Engineer: The surface our binder covers is a mostly helical patch on a VapC45 PIN-like domain-containing protein, where aromatic and aliphatic side chains lie beside lysine and arginine. The minibinder has 66 residues and meets it with two helices.

The target sequence is: MRLFIDANLPPALAFALDKLTQPEGHSVSHLTQRFSRSTPDHEWISALATEGEWIVITQDRFKKNDLEKKVFRESGLTAFFLMKGWSSLTYWEKSWKLVRWWPAVIDQAERVQPGASFEIPVNFSGNGKFRQYNY

The starting binder is: NNMTKKEQLQAEMREQIMELADLGERAQAAQEAGDEAKLPELVGQIKEAYERFYRTAEEFEEEEAQ

Analyst: All the structures and outcomes here are computed predictions, with no experimental check. Each design is compared with its parent, the best binder so far.

Engineer: The first design has L20A and E25D in helix 1, and L39M in helix 2. Binder L20 rests on target L13 and A16, E25 grazes target A12 and F15, and L39 grazes target K19. Is it predicted to bind better or worse?

Analyst: Far worse, with no reliable bound arrangement. Alanine may leave a hydrophobic gap, but the three edits cannot be separated.

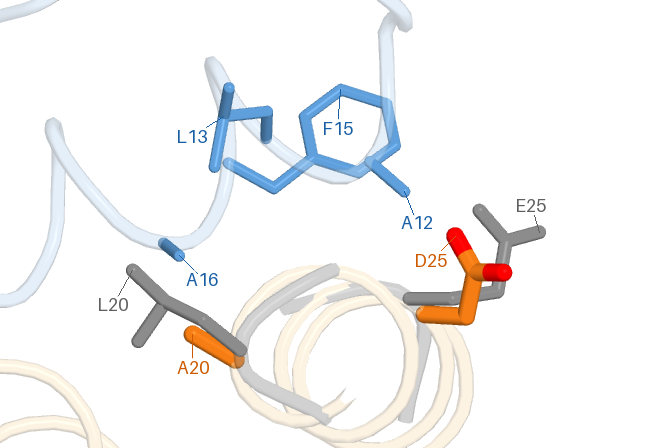
L20A and E25D are laid onto the parent's pose near target A12, L13, F15 and A16, with old side chains gray, new ones orange and target residues blue. Each close-up shows one of several predicted models, with close polar atoms joined by dashes; the text counts only contacts that most of the models share.

Engineer: Next come M13K, L20I and K47R. Binder M13 lies against target W96, L20 against target L13 and A16, and K47 just reaches the target's own L20. Is the modelled binding tighter or looser?

Analyst: Much looser, and the binder has no dependable placement. A charge replacing methionine could be costly, as could isoleucine's branching near the helix backbone.

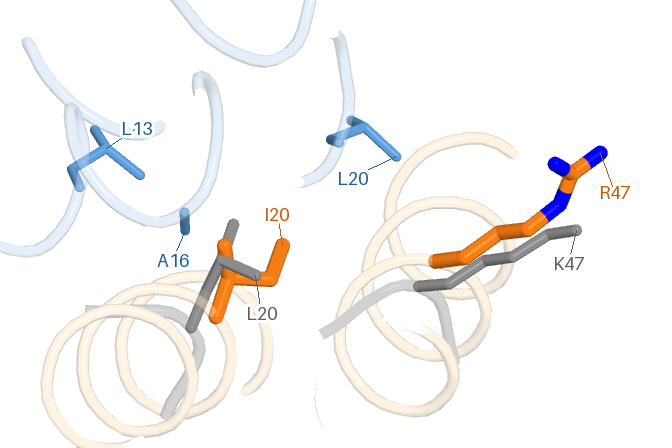
L20I and K47R are shown with target L13, A16 and L20.

Engineer: Is Q10E alone expected to be tolerated? That helix 1 glutamine only brushes target W96.

Analyst: Yes, with predicted affinity about unchanged. The glutamate makes no lasting contact, which suggests a peripheral position. The parent stays.

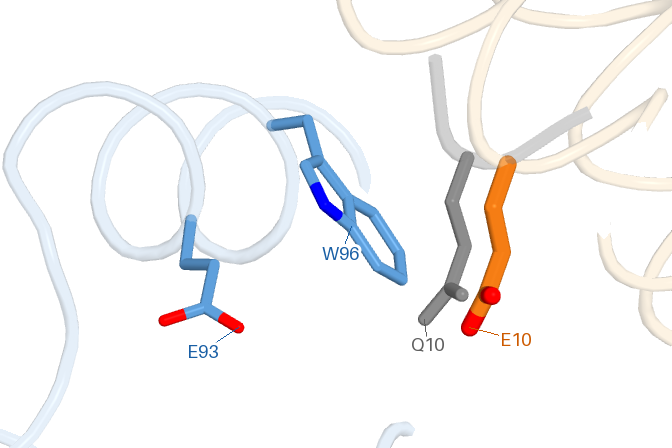
Q10E is shown with target E93 and W96.

Engineer: What about Q10F, M18R and Q28R, all in helix 1? Q10 brushes target W96, M18 sits on target W92, and Q28 on target F15.

Analyst: Predicted binding is worse. F10 reaches target W92 and R28 stays on target F15, but R18 has no stable partner. Binder A27 moves from target K19 to F15, which binder Q31 also picks up, while A21 leaves target A12. Losing methionine's cover of the tryptophan may outweigh the gains.

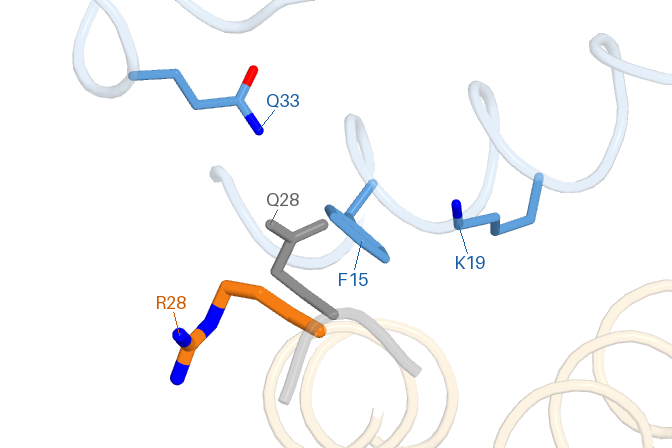
Q28R is shown with target F15, K19 and Q33.

Engineer: In helix 2, I46 nestles among target A16, K19 and L20. Does I46F make a tighter or looser binder in the prediction?

Analyst: A far looser one, with no convincing complex. This edit stands alone, so the loss belongs to it. The rigid ring is probably too bulky for the space, although it is also hydrophobic.

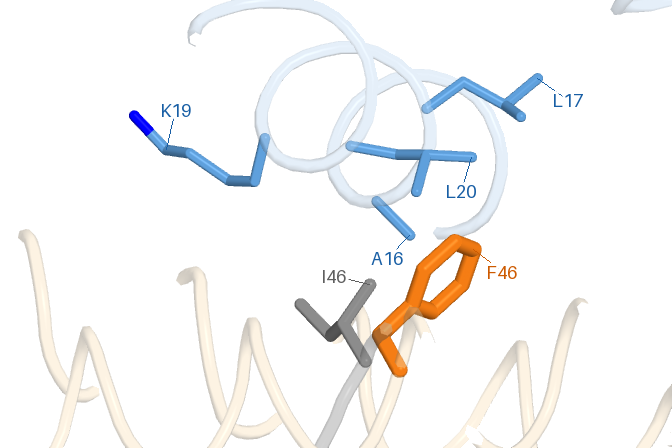
I46F is shown with target A16, L17, K19 and L20.

Engineer: Are Q10E, Y50F and E58R tolerated together? Q10 grazes target W96. In helix 2, Y50 contacts target L20 and V99, and E58 skims target R100.

Analyst: Yes, and predicted affinity even improves, so all three enter the new parent. F50 contacts target A16 and L17 as well as L20 and V99. E10 still grazes target W96, and R58 has no steady partner. Binder I17 and A21 gain target L13, and A27 trades target K19 for F15, while binder L20 and A21 ease off target A16 and A12, respectively. Dropping the hydroxyl plausibly lets the ring settle into a nonpolar hollow, though no design isolates Y50F.

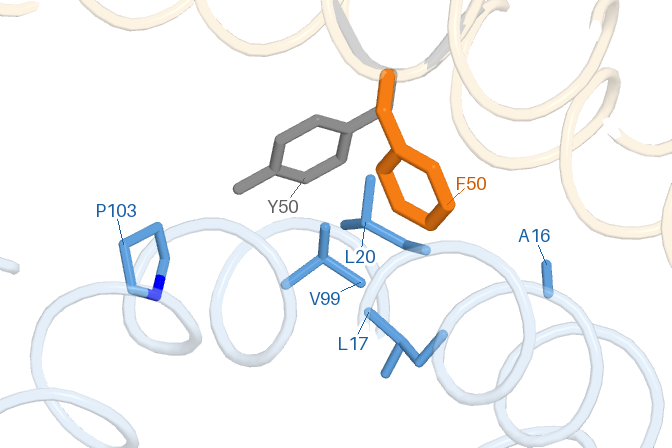
Y50F is shown with target A16, L17, L20, V99 and P103.

Engineer: On that parent, consider A21T, A27V and F53W. A21 touches target L13 and W92, A27 touches target F15, and F53, in helix 2, lies across target W96, V99 and R100. Better or worse?

Analyst: Binding is predicted to be much worse, and no trustworthy pose emerges. Each edit enlarges a side chain already against the target, so crowding is a reasonable guess.

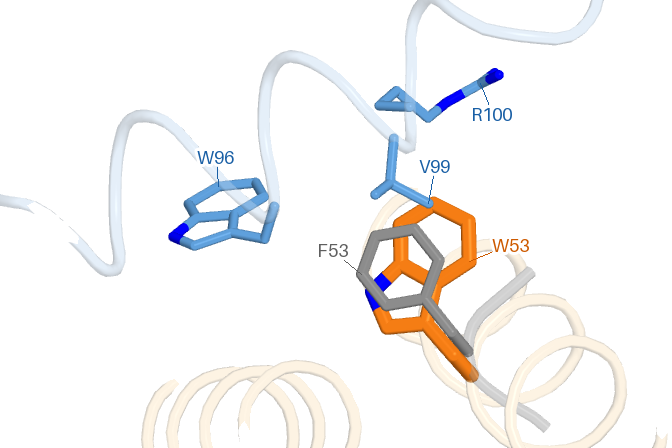
F53W is shown with target W96, V99 and R100.

Engineer: Q31, in helix 1, leans on target F15 and hydrogen bonds to target K19. Is Q31L tighter or looser?

Analyst: Neither; computed affinity roughly matches the parent's, and the edit is not kept. Leucine retains target F15 without the hydrogen bond. Binder I17 and A21 lose target L13, and E25 loses target A12. The bond seems dispensable, perhaps because water can satisfy the lysine instead.

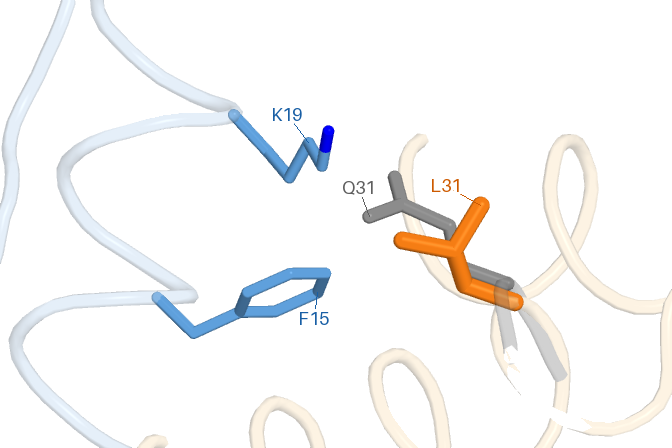
Q31L is shown with target F15 and K19.

Engineer: Y54, in helix 2, touches target V99 and P103 and hydrogen bonds to that valine's backbone. Is Y54E tolerated?

Analyst: Yes, with expected affinity about the same, so the parent keeps tyrosine. E54 only skims target R100 and P103. Binder A27 and I46 gain target K19, and F50 gains target P103, while A21 loses target W92, and A27 and Q31 lose target F15. The new contacts, or attraction to the nearby arginine, may offset the missing ring.

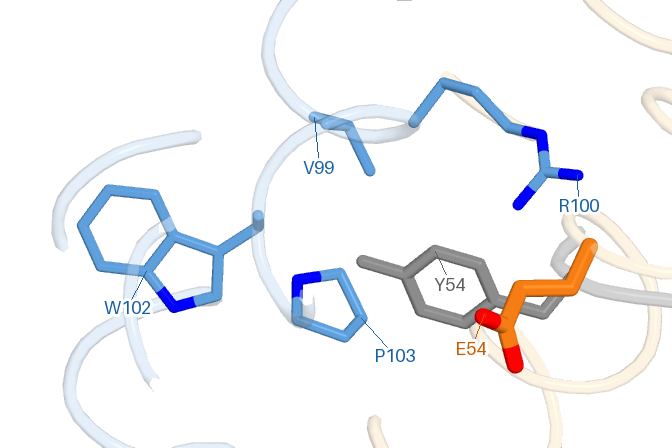
Y54E is shown with target V99, R100, W102 and P103.

Engineer: Now take I17R, K47F and F53R. I17, in helix 1, sits among target L13, W92, S95, W96 and V99. K47 grazes target K19, L20 and P23, and F53 covers target W96, V99 and R100. How does it compare?

Analyst: It is predicted to bind far worse, with no settled position on the target. Two arginines replace hydrophobic side chains in a largely nonpolar area, and burying their charges is probably expensive.

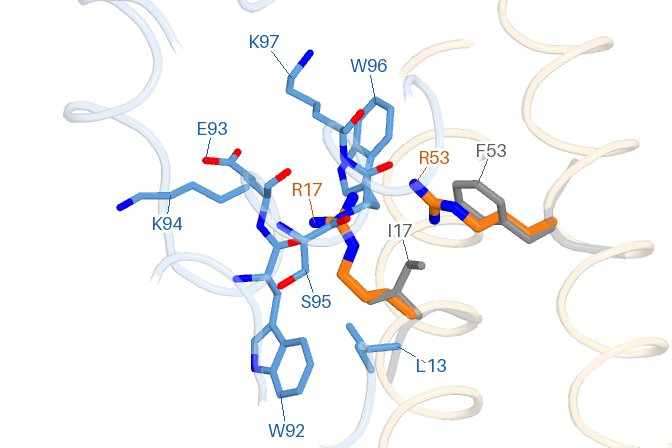
I17R and F53R are laid onto the parent's pose near target L13, W92, S95 and W96.

Engineer: With L20I, I46T and F53L, is binding tighter or looser? Binder L20 now only brushes target L13 and A16, I46 rests on target A16, and F53 on target W96, V99 and R100.

Analyst: Far looser in the prediction, with the placement uncertain. Threonine adds polarity and leucine gives up an aromatic face, either of which could weaken packing. L20I also appears in an earlier losing design, but never alone.

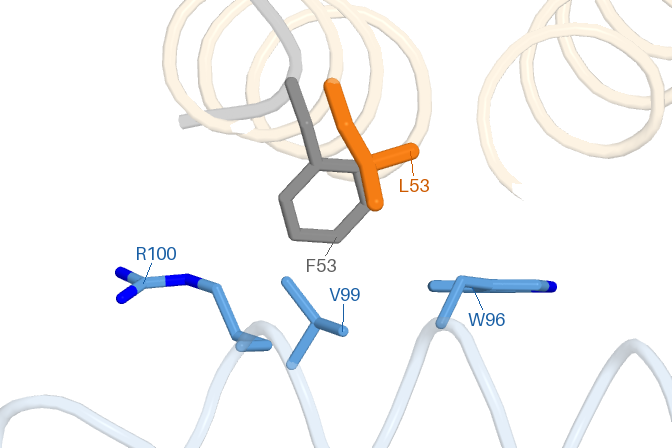
F53L is shown with target W96, V99 and R100.

Engineer: E61, late in helix 2, forms a salt bridge with target R100 and touches F124 in a target loop. Is E61R tolerated?

Analyst: No, much of the predicted affinity is lost. R61 touches target G126 instead, and binder I17 and A21 lose target L13. The likely cause is that reversing the charge turns attraction to target R100 into repulsion.

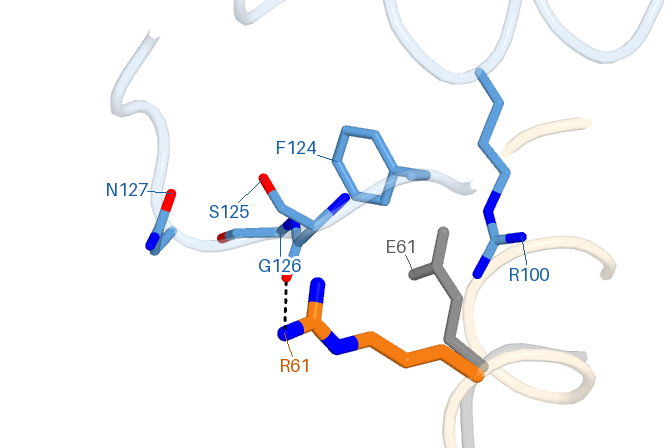
E61R is shown with target R100, F124 and G126.

Engineer: Would M13I, I17Y and E25A bind better or worse? M13 contacts target W96, I17 the cluster around target W92 and W96, and E25 target A12.

Analyst: Far worse, by prediction, and no clear binding mode appears. Tyrosine may be too large for the space I17 fills, although the other edits could contribute.

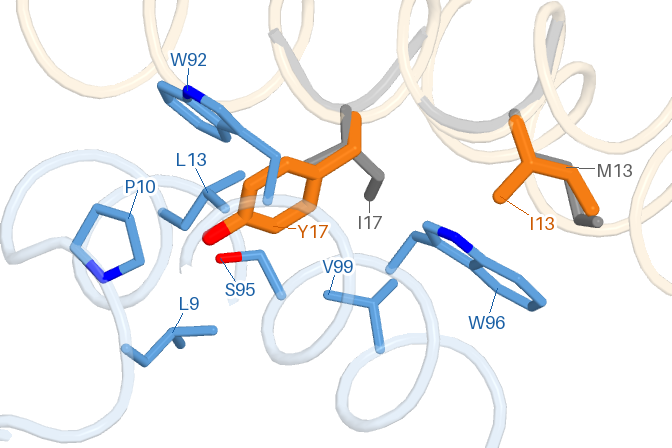
I17Y and M13I are laid onto the parent's pose near target L13, W92, S95, W96 and V99.

Engineer: Binder Q28 lies against target F15. Is Q28K tighter or looser?

Analyst: Predicted binding is tighter, and K28 is carried into the new parent. It still lies against target F15, while binder Y54 gains target R100. Lysine's carbon chain can cover a ring and leave its charge in water, but the contacts do not really explain the gain. Arginine also keeps that contact in a losing design, where accompanying edits obscure its effect.

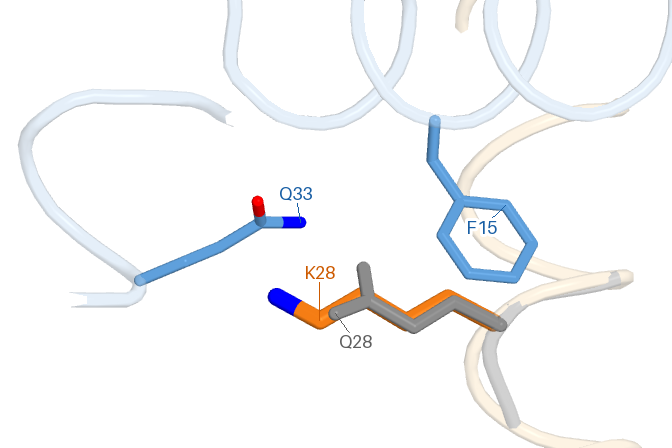
Q28K is shown with target F15 and Q33.

Engineer: Does this parent tolerate E10Y, M13D and A21W? E10 skims target W96, M13 rests on it, and A21 fits against target L13 and W92.

Analyst: No, modelled affinity falls sharply, leaving no credible pose. Tryptophan may not fit where alanine does, and aspartate is poorly suited to covering an aromatic ring.

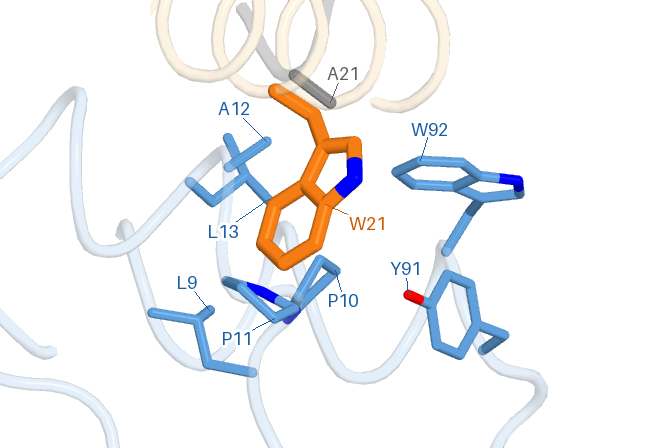
A21W is laid onto the parent's pose near target A12, L13, Y91 and W92.

Engineer: How about M13A, I17V and Q31E? M13 touches target W96, I17 touches target L13, W92, S95, W96 and V99, and Q31 meets target F15 and hydrogen bonds to target K19.

Analyst: Expected binding is worse. A13 and V17 keep the same partners, and E31 forms a salt bridge with target K19 but leaves F15. Binder E10, A21 and I46 gain target W96, A12 and K19, respectively, while binder E25, A27 and F50 lose target A12, F15 and A16. The smaller side chains may reach the same residues yet fill the space less well.

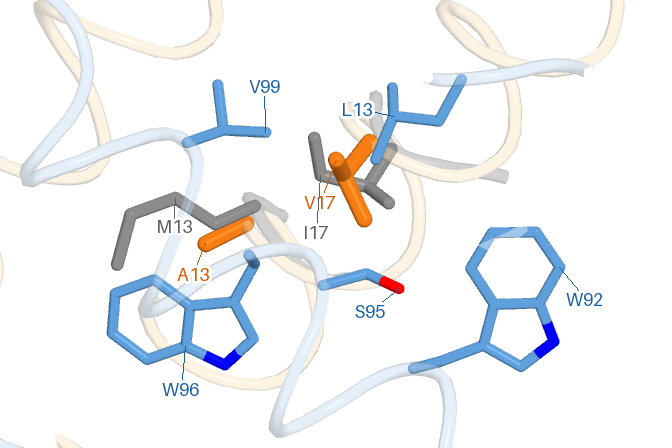
I17V and M13A are shown with target L13, W92, S95, W96 and V99.

Engineer: Consider I17Q, Y54N and E61A. I17 occupies that same cluster, Y54 contacts target V99, R100 and P103 with a hydrogen bond to the valine's backbone, and E61 pairs with target R100 and touches target F124. Tighter or looser?

Analyst: Far looser as computed, without a reliable complex. A polar group in the hydrophobic cluster and the missing salt bridge are both plausible causes. Y54N is less suspect, since glutamate is tolerated there.

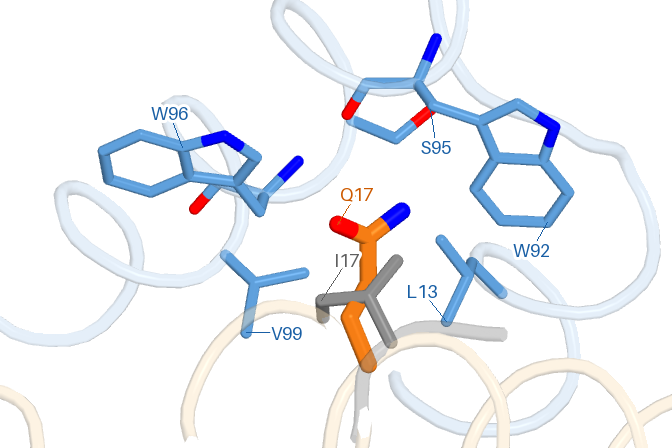
I17Q is shown with target L13, W92, S95, W96 and V99.

Engineer: Which design is best overall?

Analyst: The one carrying Q10E, Q28K, Y50F and E58R. It has a confidently modelled interface and is predicted to bind far better than the start.

Its sequence is: NNMTKKEQLEAEMREQIMELADLGERAKAAQEAGDEAKLPELVGQIKEAFERFYRTAREFEEEEAQ

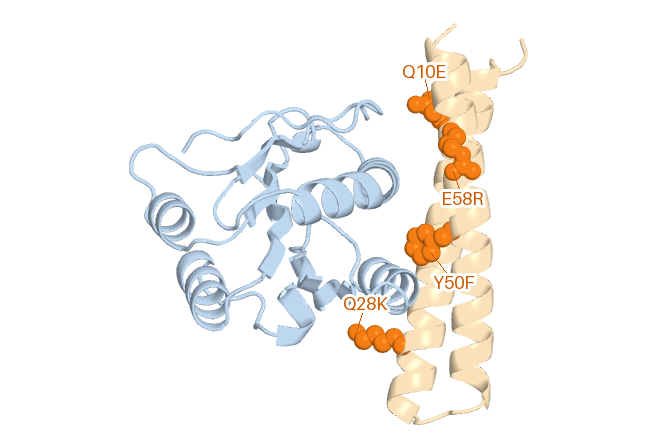
The whole final complex is shown with the target pale blue, the binder pale orange and side chains that differ from the start as orange spheres.

Engineer: What does this target want from a binder?

Analyst: The predictions favor a closely fitted hydrophobic core. Binder I17 sits among target W92, W96 and V99, flanked by M13, M18 and a small A21. On helix 2, F53 covers target W96 and V99, an aliphatic I46 meets target A16, and a nonpolar ring at 50 reaches target L17 and L20. At the edges, they favor an acidic residue at binder position 61, facing target R100, and lysine at 28 beside target F15. Binder positions 10, 31 and 54 each accept the single edit tried.

The clearest things to avoid are a bulky ring at 46 and a positive charge at 61. The predictions also disfavor adding charge or polarity to the core, or enlarging or shrinking its side chains, though that lesson rests on combined edits.